The target is the NinB protein from unclassified Caudoviricetes, and the sequence shown may be only one domain of it. The binder is a 63-residue minibinder.

Target sequence: MLVSKARWMMDGEGTWLCFRADSPRAAQEVIGEMEEGKRYELTLKQQRKKRSLDSNAYAWTLMDKLAERMGLPKEEIYRGYVRNIGGNCQTVCVKAEAAETLRRIWQGKGLGWVSDTLPSKLPGCENLVLYYGSSEYDTRQMSRLIDMIVQDCKACGIPTATPEEIARMMDRWGA

Starting binder sequence: EIEIDKDGNIIIYGPDGDKVIVRINAKNEKEFEKRLKIILEVLKEVDKEYKKKKEEEEEEEKQ

Co-folded model of the target and the binder:
């Protein structure tokens, strides 16, 4: 409910804090939802301008929709993109007996933290390609991820944000 | 102990002389330090779990 002014008063029942509501209907709905004998916490927040969607959150929202459409886990949808981002990974060479533990711990850092195992030229060792989660991407990397996702969404008939809305998300991501 | 070789690879030495070779792709020093910190934290956790497994195996062998 939106309010614009406040006043207080006292009467025989106690102290009242009154707000000027912008809509009589909104005020009636709030009062109608209150139950007799219940206590409520009042929270007052300054009204903010509509916020732009966070680009990482938007990317994963779209990947959820793609995953639902395709019947796959969203992690598998992300795996289809992650190798085409560029600069989003590091290579580590470890003893073979430590490789599985390293992979498990890396992938446990969060959704989208993926790894590949490659043969090593060093005997008894394995190479791991460790891909960062998308929360760690710079603007170029996030833009490339969103471009690939949006192309697939359009091919499947999933609605996407306008190019202007996406550009605004990317501006905020780089800040 | 950490060393950097001529190719830019980071070499991290464990207490047993074991080494881990890491290649970090970073566009600037700030990103490099952040990524290095992440991998060092992961490697510490790997070392903890490896030591824990080794201790459990030694206790089972005493049965």
């Amino acid at each position: 409910m939106l309010v614009s002014k406040a006043r207080w008063m006292m009467d025989g029942e106690g102290t009242w804090l009154c707000f000027r509501a912008d809509s009589p209907r909104a005020a009636q709905e709030v009062i109608g939802e209150m139950e007799e004998g219940k206590r409520y916490e009042l929270t007052l927040k300054q009204q903010r301008k509509k916020r732009s969607l966070d680009s990482n959150a938007y990317a994963w929202t779209l990947m959820d929709k793609l995953a639902e459409r395709m019947g796959l886990p969203k992690e598998e949808i992300y795996r289809g993109y992650v190798r085409n981002i560029g600069g989003n990974c590091q290579t580590v060479c470890v003893k073979a007996e430590a490789a599985e533990t390293l992979r498990r711990i890396w992938q446990g850092k969060g959704l989208g933290w993926v790894s590949d195992t490659l043969p090593s030229k060093l005997p008894g060792c394995e190479n791991l390609v460790l891909y960062y989660g998308s929360s760690e991407y710079d603007t170029r990397q996030m833009s490339r991820l969103i471009d690939m996702i949006v192309q697939d969404c359009k091919a499947c008939g999933i609605p996407t944000a306008t190019p202007e809305e996406i550009a605004r998300m990317m501006d905020r991501w780089g800040a | 102990e950490i060393e950097i070789d001529k190719d830019g690879n980071i070499i991290i030495y464990g207490p047993d002389g074991d080494k881990v070779i890491v290649r970090i792709n970073a566009k600037n020093e700030k990103e490099f330090e952040k990524r290095l910190k992440i991998i060092l934290e992961v490697l510490k956790e790997v070392d903890k779990e490896y030591k824990k497994k080794k201790e459990e195996e030694e206790e089972e062998e005493k049965q």

All structures and outcomes here are computed, not measured: they are what a structure prediction model leads one to expect, and real binding may differ.

## Step 1: positions 34, 39 and 50

In terms of binding the target, K to R at position 34, I to F at position 39 and Y to M at position 50 presumably make the binder superior to the starting design. All three sit on the binder's helix. R34 kept the salt bridge that K34 had with the target's E136. F39 still packed on V92 and added L130, while M50 reached A98 and T101 as well as E97, the only one Y50 had touched. The wider nonpolar contact from F39 and M50 may have helped, though the edits were not separated. All three were carried forward.

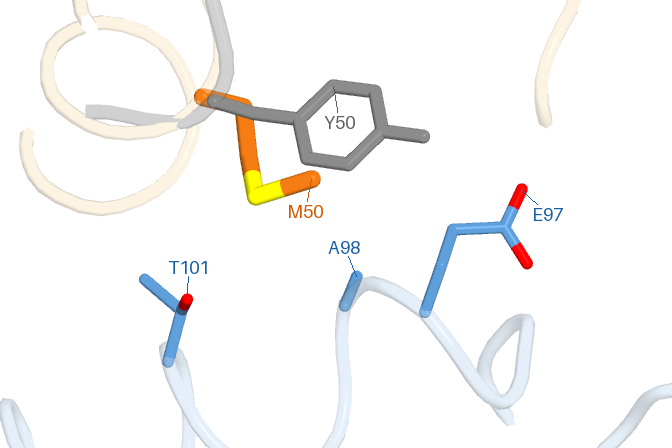
Y to M at position 50, with the old side chain in gray, the new one in orange and the target's E97, A98 and T101 in blue. Only one of the repeated predictions is pictured each time, with dashes for its possible hydrogen bonds; the description keeps to bonds found in a majority of the models.

## Step 2: positions 23, 24, 25 and 35

The way I see it, R to T at position 23, I to Y at 24, N to I at 25 and R to M at 35 are, as a set, a large predicted loss for binding. Before the edits, R23 on the binder's third strand paired backbone to backbone with the target's T91, and the N25 side chain hydrogen-bonded to the backbone of C89. On the helix, R35 reached the backbone of G87 and lay against Y132. Afterwards the model could not place the binder with confidence, so no new contacts can be read. One likely factor is that M35 has no charge or hydrogen-bonding group to replace those of R35. The best design so far stayed as it was.

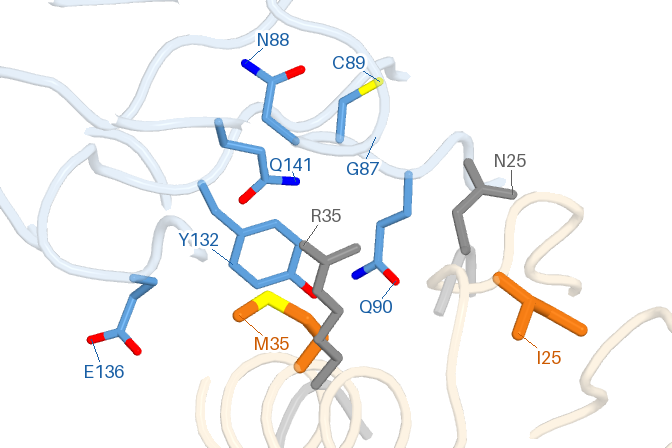
R to M at position 35 and N to I at position 25, near the target's G87, C89, Q90 and Y132.

## Step 3: positions 21, 22, 34 and 45

Under I to K at position 21, V to D at 22, R to T at 34 and E to M at 45, the predicted affinity of this binder moves sharply downward. In the best design so far, I21 shared a backbone pairing with the target's C93, V22 packed on Q90 and V92, R34 held E136, and E45 lay against I105. The edited version again had no trustworthy placement. D22 would put a negative charge where valine had met the nonpolar V92, which probably counted against it, but three other edits came with it. None was kept.

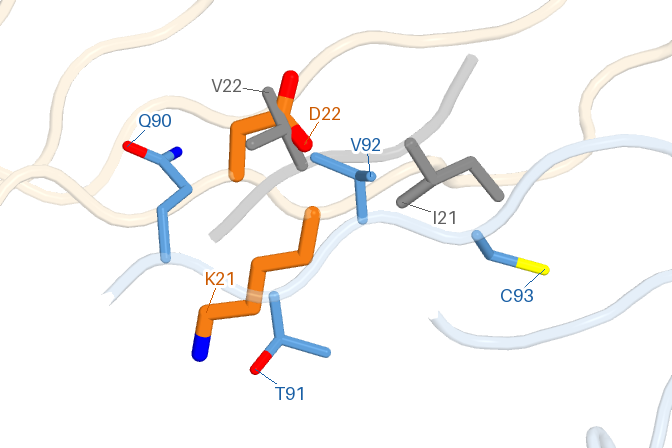
V to D at position 22 and I to K at position 21, with the target's Q90, T91, V92 and C93.

## Step 4: position 13

Y to P at position 13 is worth a look, because it improves predicted binding to the target. This was a single edit, so the gain belongs to it. Position 13 is on the binder's second strand and had no steady contact with the target before or after. The only recorded change at the interface was a loss, the salt bridge between the binder's D18 and the target's K95. The contacts therefore don't explain the result. P13 was carried forward.

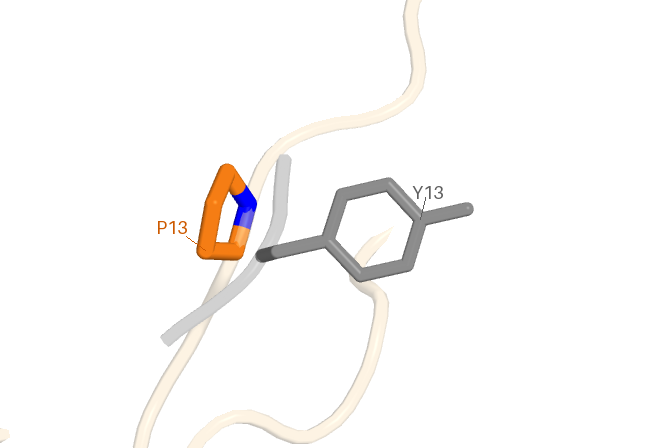
Y to P at position 13, with no target residue close enough to be drawn.

## Step 5: positions 21, 34, 35 and 42

I to V at position 21, R to K at 34, R to Q at 35 and V to W at 42 may render the binder, relative to the best design so far, much less potent at binding the target. Much of the helix looked well connected: K34 kept its salt bridge with E136, Q35 bonded to Q90 and Y132, and W42 packed on L102, I105, W106 and L130, where V42 had touched W106 and K109. The strand fared worse, losing the backbone pairings of position 21 with C93 and R23 with T91. The bulk of W42 may have disturbed the fit, but the group doesn't isolate it. The best design so far was unchanged.

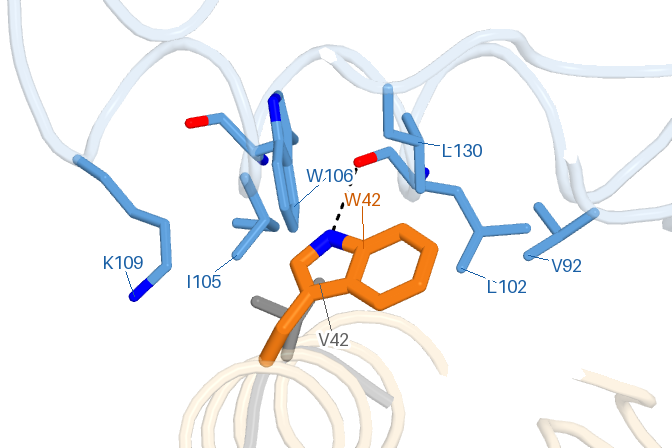
V to W at position 42, with the target's L102, I105, W106, K109 and L130 among the residues drawn.

## Step 6: positions 14, 18, 22 and 35

In terms of binding the target, G to M at position 14, D to S at 18, V to S at 22 and R to K at 35 presumably make the binder superior to the best design so far. M14 touched nothing on the target, as G14 had not. D18 had packed on K95 but sat close to the like-charged E97; S18 made little contact, and the binder's D16 took up a salt bridge with K95. S22 stayed against V92 and added hydrogen bonds to Q90 and the backbone of T91. K35 kept the bond to G87's backbone and the packing on Y132, and its own backbone now bonded to Y132. Removing the negative charge near E97 may have helped, though no single edit can be credited. All four were carried forward.

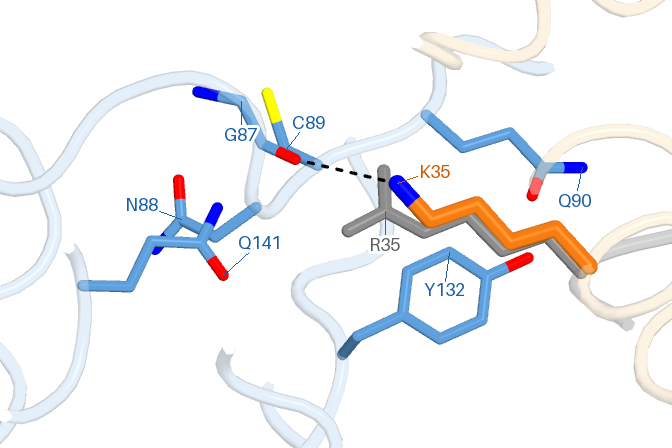
R to K at position 35, with the target's G87, C89, Q90 and Y132 among the residues drawn.

## Step 7: positions 19, 20, 21 and 24

The way I see it, K to F at position 19, V to E at 20, I to L at 21 and I to F at 24 are together a large predicted loss for binding. F19 packed on V94, the residue V20 had covered, while E20 made only slight contact with C93. L21 lay against V92 but lost the backbone pairing with C93, and R23 lost its pairing with T91. F24 stayed on Q90, as I24 had been. The salt bridge from D16 to K95 also disappeared. A charged glutamate is probably a poor stand-in for the valine that met V94, though its share can't be separated. The edits were dropped.

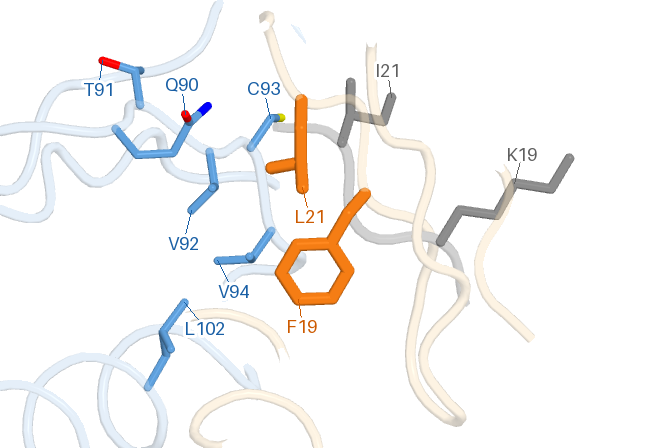
I to L at position 21 and K to F at position 19, with the target's V92, C93 and V94 among the residues drawn.

## Step 8: position 23

Under R to K at position 23, the predicted affinity of this binder hardly moves. The residue is on the third strand, where its backbone pairs with the backbone of the target's T91, and K23 kept that pairing. I24 lost its packing on Q90, with little apparent effect. Both side chains are positively charged and the main contact runs through the backbone, which probably explains the tolerance. The best design so far kept R23.

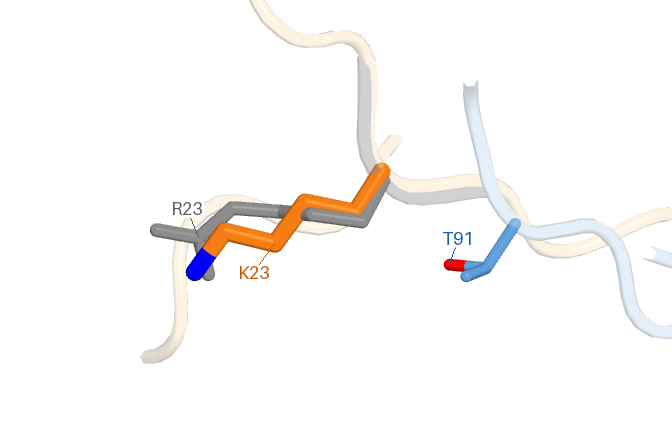
R to K at position 23, with the target's T91.

## Step 9: positions 18, 19 and 50

S to D at position 18, K to I at 19 and M to Y at 50 are worth a look, because together they strongly impair predicted binding to the target. D18 found no steady partner, and D16 lost its salt bridge with K95. I19 packed on V94, and the backbone pairing with C93 passed from I21 to V20. On the helix, Y50 lost all of M50's contacts with E97, A98 and T101. The strand seems to have settled differently against the target, but which edit caused that is unclear. M50 and the rest of the best design so far stayed.

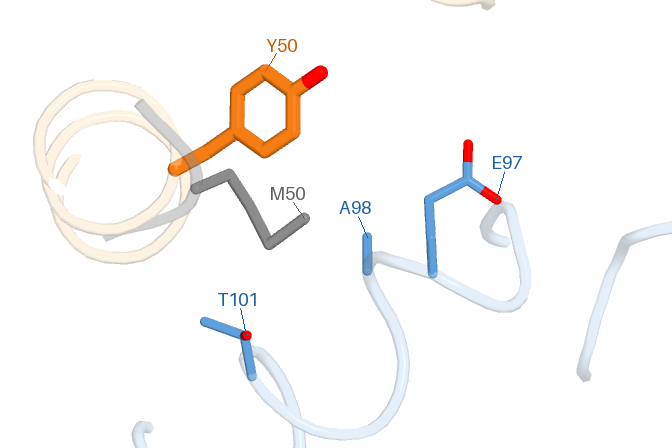
M to Y at position 50, with the target's E97, A98 and T101.

## Step 10: positions 18, 22, 28 and 35

S to D at position 18, S to V at 22, N to D at 28 and K to R at 35 may render the binder, relative to the best design so far, less potent at binding the target. D18 gained a salt bridge with K95 but again sat near the negative E97, while D16 lost its own bridge to K95. V22 packed on Q90 and V92 without S22's hydrogen bonds, which valine's nonpolar side chain can't make; that may be part of the cost. R35 held G87 and Y132 but lost the backbone bond to Y132. Position 28, in a loop, touched nothing either way. Nothing was carried forward.

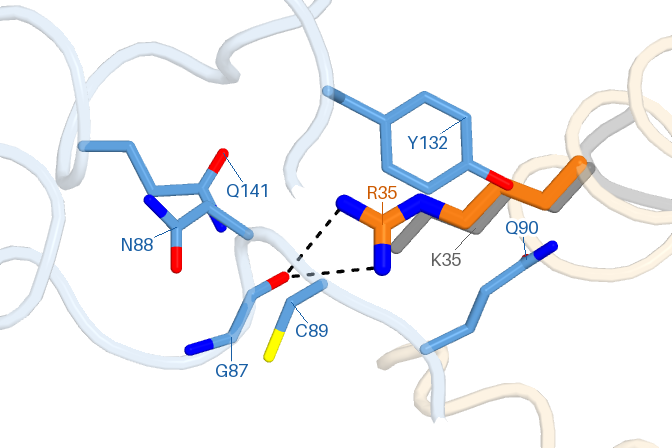
K to R at position 35, with the target's G87, C89, Q90 and Y132 among the residues drawn.

## Step 11: position 39

In terms of binding the target, F to W at position 39 presumably makes the binder far inferior to the best design so far. This helix residue had packed on the target's Q90, V92 and L130. W39 kept Q90 and L130, gained W106 and a hydrogen bond to Y132, but lost V92. Elsewhere, I21 lost its backbone pairing with C93, S22 its bond to Q90, and D16 its salt bridge with K95. Tryptophan is larger than phenylalanine, and the extra bulk may have upset the neighboring strand. F39 stayed.

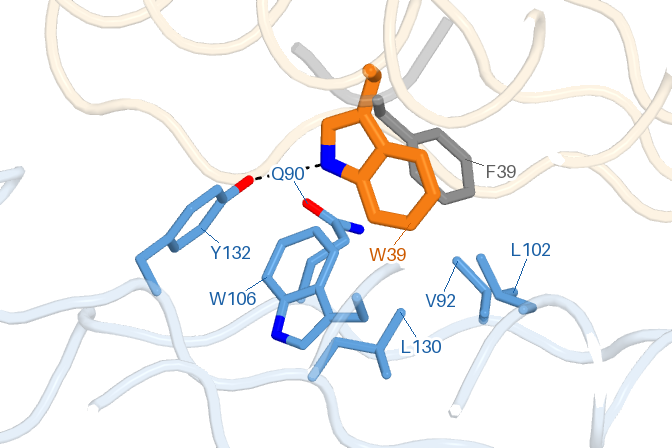
F to W at position 39, with the target's Q90, V92, W106, L130 and Y132 among the residues drawn.

## Step 12: positions 16, 23, 46 and 49

The way I see it, D to N at position 16, R to K at 23, V to I at 46 and E to D at 49 are a predicted loss for binding. Three positions kept their contacts: K23 its backbone pairing with T91, I46 its packing on T101, L102 and I105, and D49 its salt bridge with R104. N16, in a loop, lost the salt bridge with K95, as expected for a side chain with no charge. K35 also lost its hydrogen bonds to G87 and Y132. The loss at position 16 is a plausible contributor, not an isolated cause. The best design so far stood.

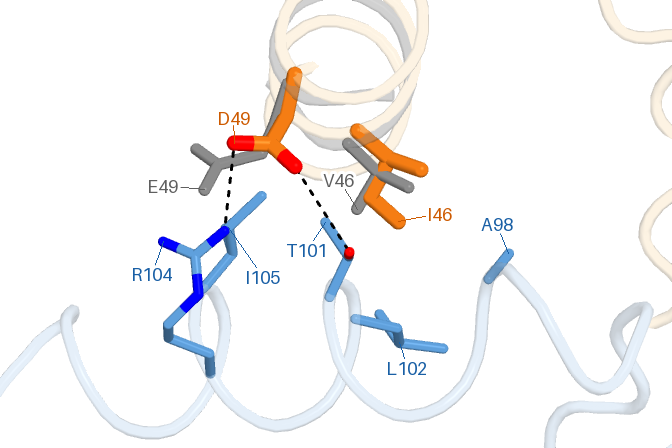
V to I at position 46 and E to D at position 49, with the target's T101, L102, R104 and I105 among the residues drawn.

## Step 13: position 25

Under N to Q at position 25, the predicted affinity of this binder stays about where it was. The residue lies in the loop after the third strand, where N25 packed on the target's G87. Q25 did the same and also touched C89. The two side chains share the same polar amide group and differ by one carbon in length, so a small effect is unsurprising. N25 was kept.

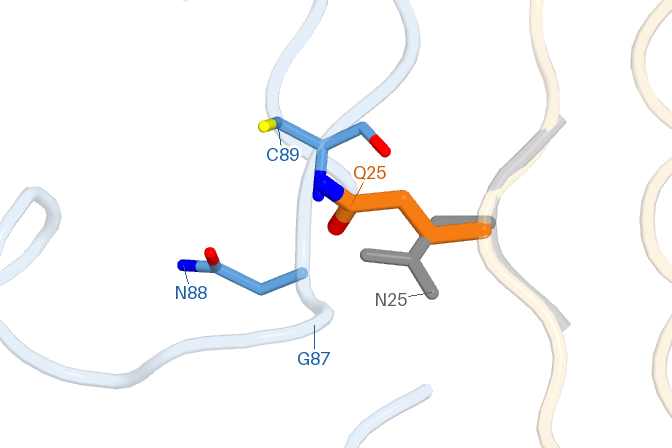
N to Q at position 25, with the target's G87, N88 and C89.

## Step 14: positions 21, 22 and 34

I to V at position 21, S to L at 22 and R to V at 34 are worth a look, because together they impair predicted binding to the target. V21 kept the backbone pairing with C93. L22 packed on Q90 and V92 but lost S22's hydrogen bonds to Q90 and T91, and V34 had no steady contact where R34 had bridged to E136. Trading polar and charged groups for nonpolar ones probably cost those bonds, though the edits weren't tested apart. None was kept.

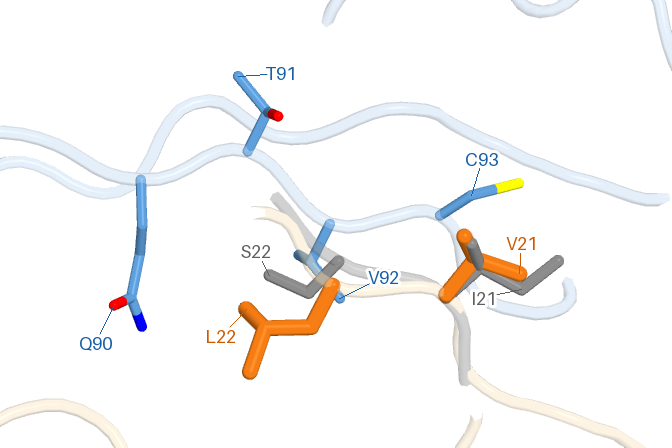
S to L at position 22 and I to V at position 21, with the target's Q90, T91, V92 and C93.

## Step 15: positions 18, 22, 35 and 39

S to D at position 18, S to V at 22, K to R at 35 and F to L at 39 may render the binder, relative to the best design so far, less potent at binding the target. D18 bridged to K95 near E97, and D16 lost its bridge. V22 kept only V92. R35 retained all of K35's contacts, including the backbone bond to Y132. L39 held V92 but lost Q90 and L130, perhaps because leucine is smaller than phenylalanine. The shares of the four can't be told apart, and the best design so far remained.

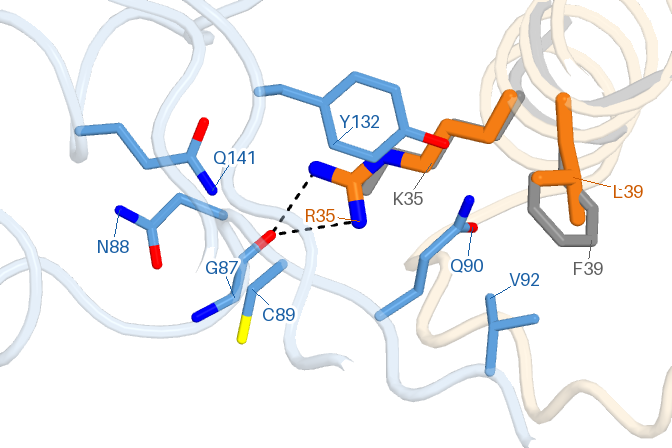
K to R at position 35 and F to L at position 39, with the target's G87, Q90, V92 and Y132 among the residues drawn.

## Step 16: position 35

In terms of binding the target, K to R at position 35 presumably leaves the binder on par with the best design so far. R35 still bonded to the backbone of G87 and packed on Y132, but its own backbone bond to Y132 was gone. I38 traded Y132 for W106 and K109, and N25 let go of G87. Both side chains are long and positively charged, which may be why the swap mattered so little. K35 stayed.

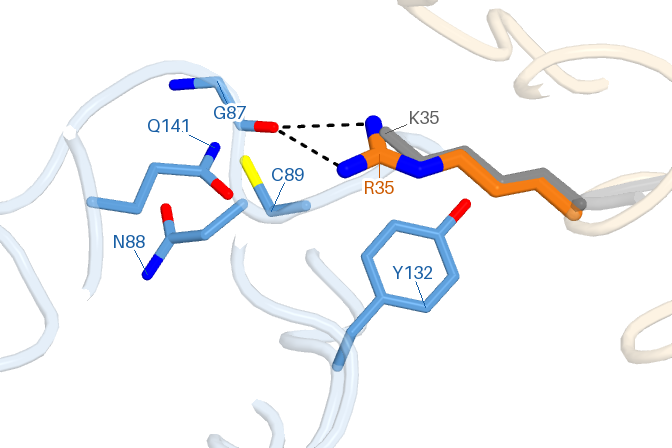
K to R at position 35, with the target's G87, C89 and Y132 among the residues drawn.

## The final design

The overall best is the design from step 6, predicted to be far better than the start and placed with confidence by the model. It carries R34, F39, M50, P13, M14, S18, S22 and K35.

Final binder sequence: EIEIDKDGNIIIPMPDGSKVISRINAKNEKEFERKLKIFLEVLKEVDKEMKKKKEEEEEEEKQ

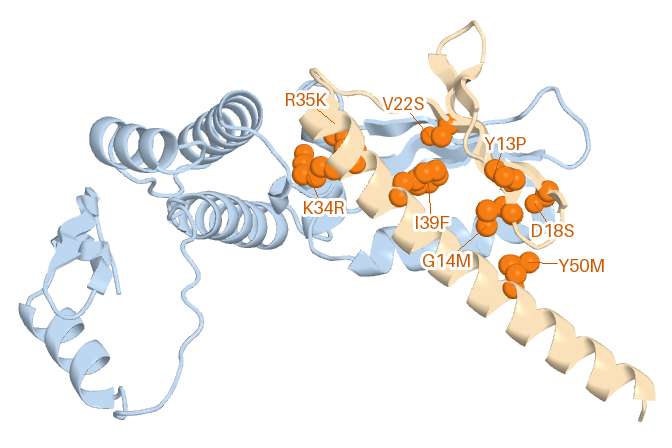
The whole final complex, with the target in pale blue, the binder in pale orange and the side chains that differ from the start as orange spheres.

## What this target wants from a binder

The predictions favor a strand paired with the target's Q90 to K95 and a helix resting on its helices and nearby loops. On the strand, I21 and R23 pair through their backbones. R23 tolerates lysine, while V20 offers a nonpolar side chain to V94. Serine looks suitable at 22; valine, leucine and aspartate there all came in losing groups. An acid at 16 can bridge to K95, but one at 18 sits near E97, and restoring it never accompanied a gain.

On the helix, position 34 favors a positive charge facing E136, and 35 accepts lysine or arginine beside G87 and Y132. Position 39 favors phenylalanine: tryptophan alone was predicted to be much worse, and leucine came in a losing group. M50 suits the patch of E97, A98 and T101 better than tyrosine, as far as grouped edits can show. V42, V46 and E49 complete the helix contacts. Extra bulk at 39 is best avoided, and at 42 it is suspect. P13 is a reminder that a predicted gain can come from a residue that never meets the target.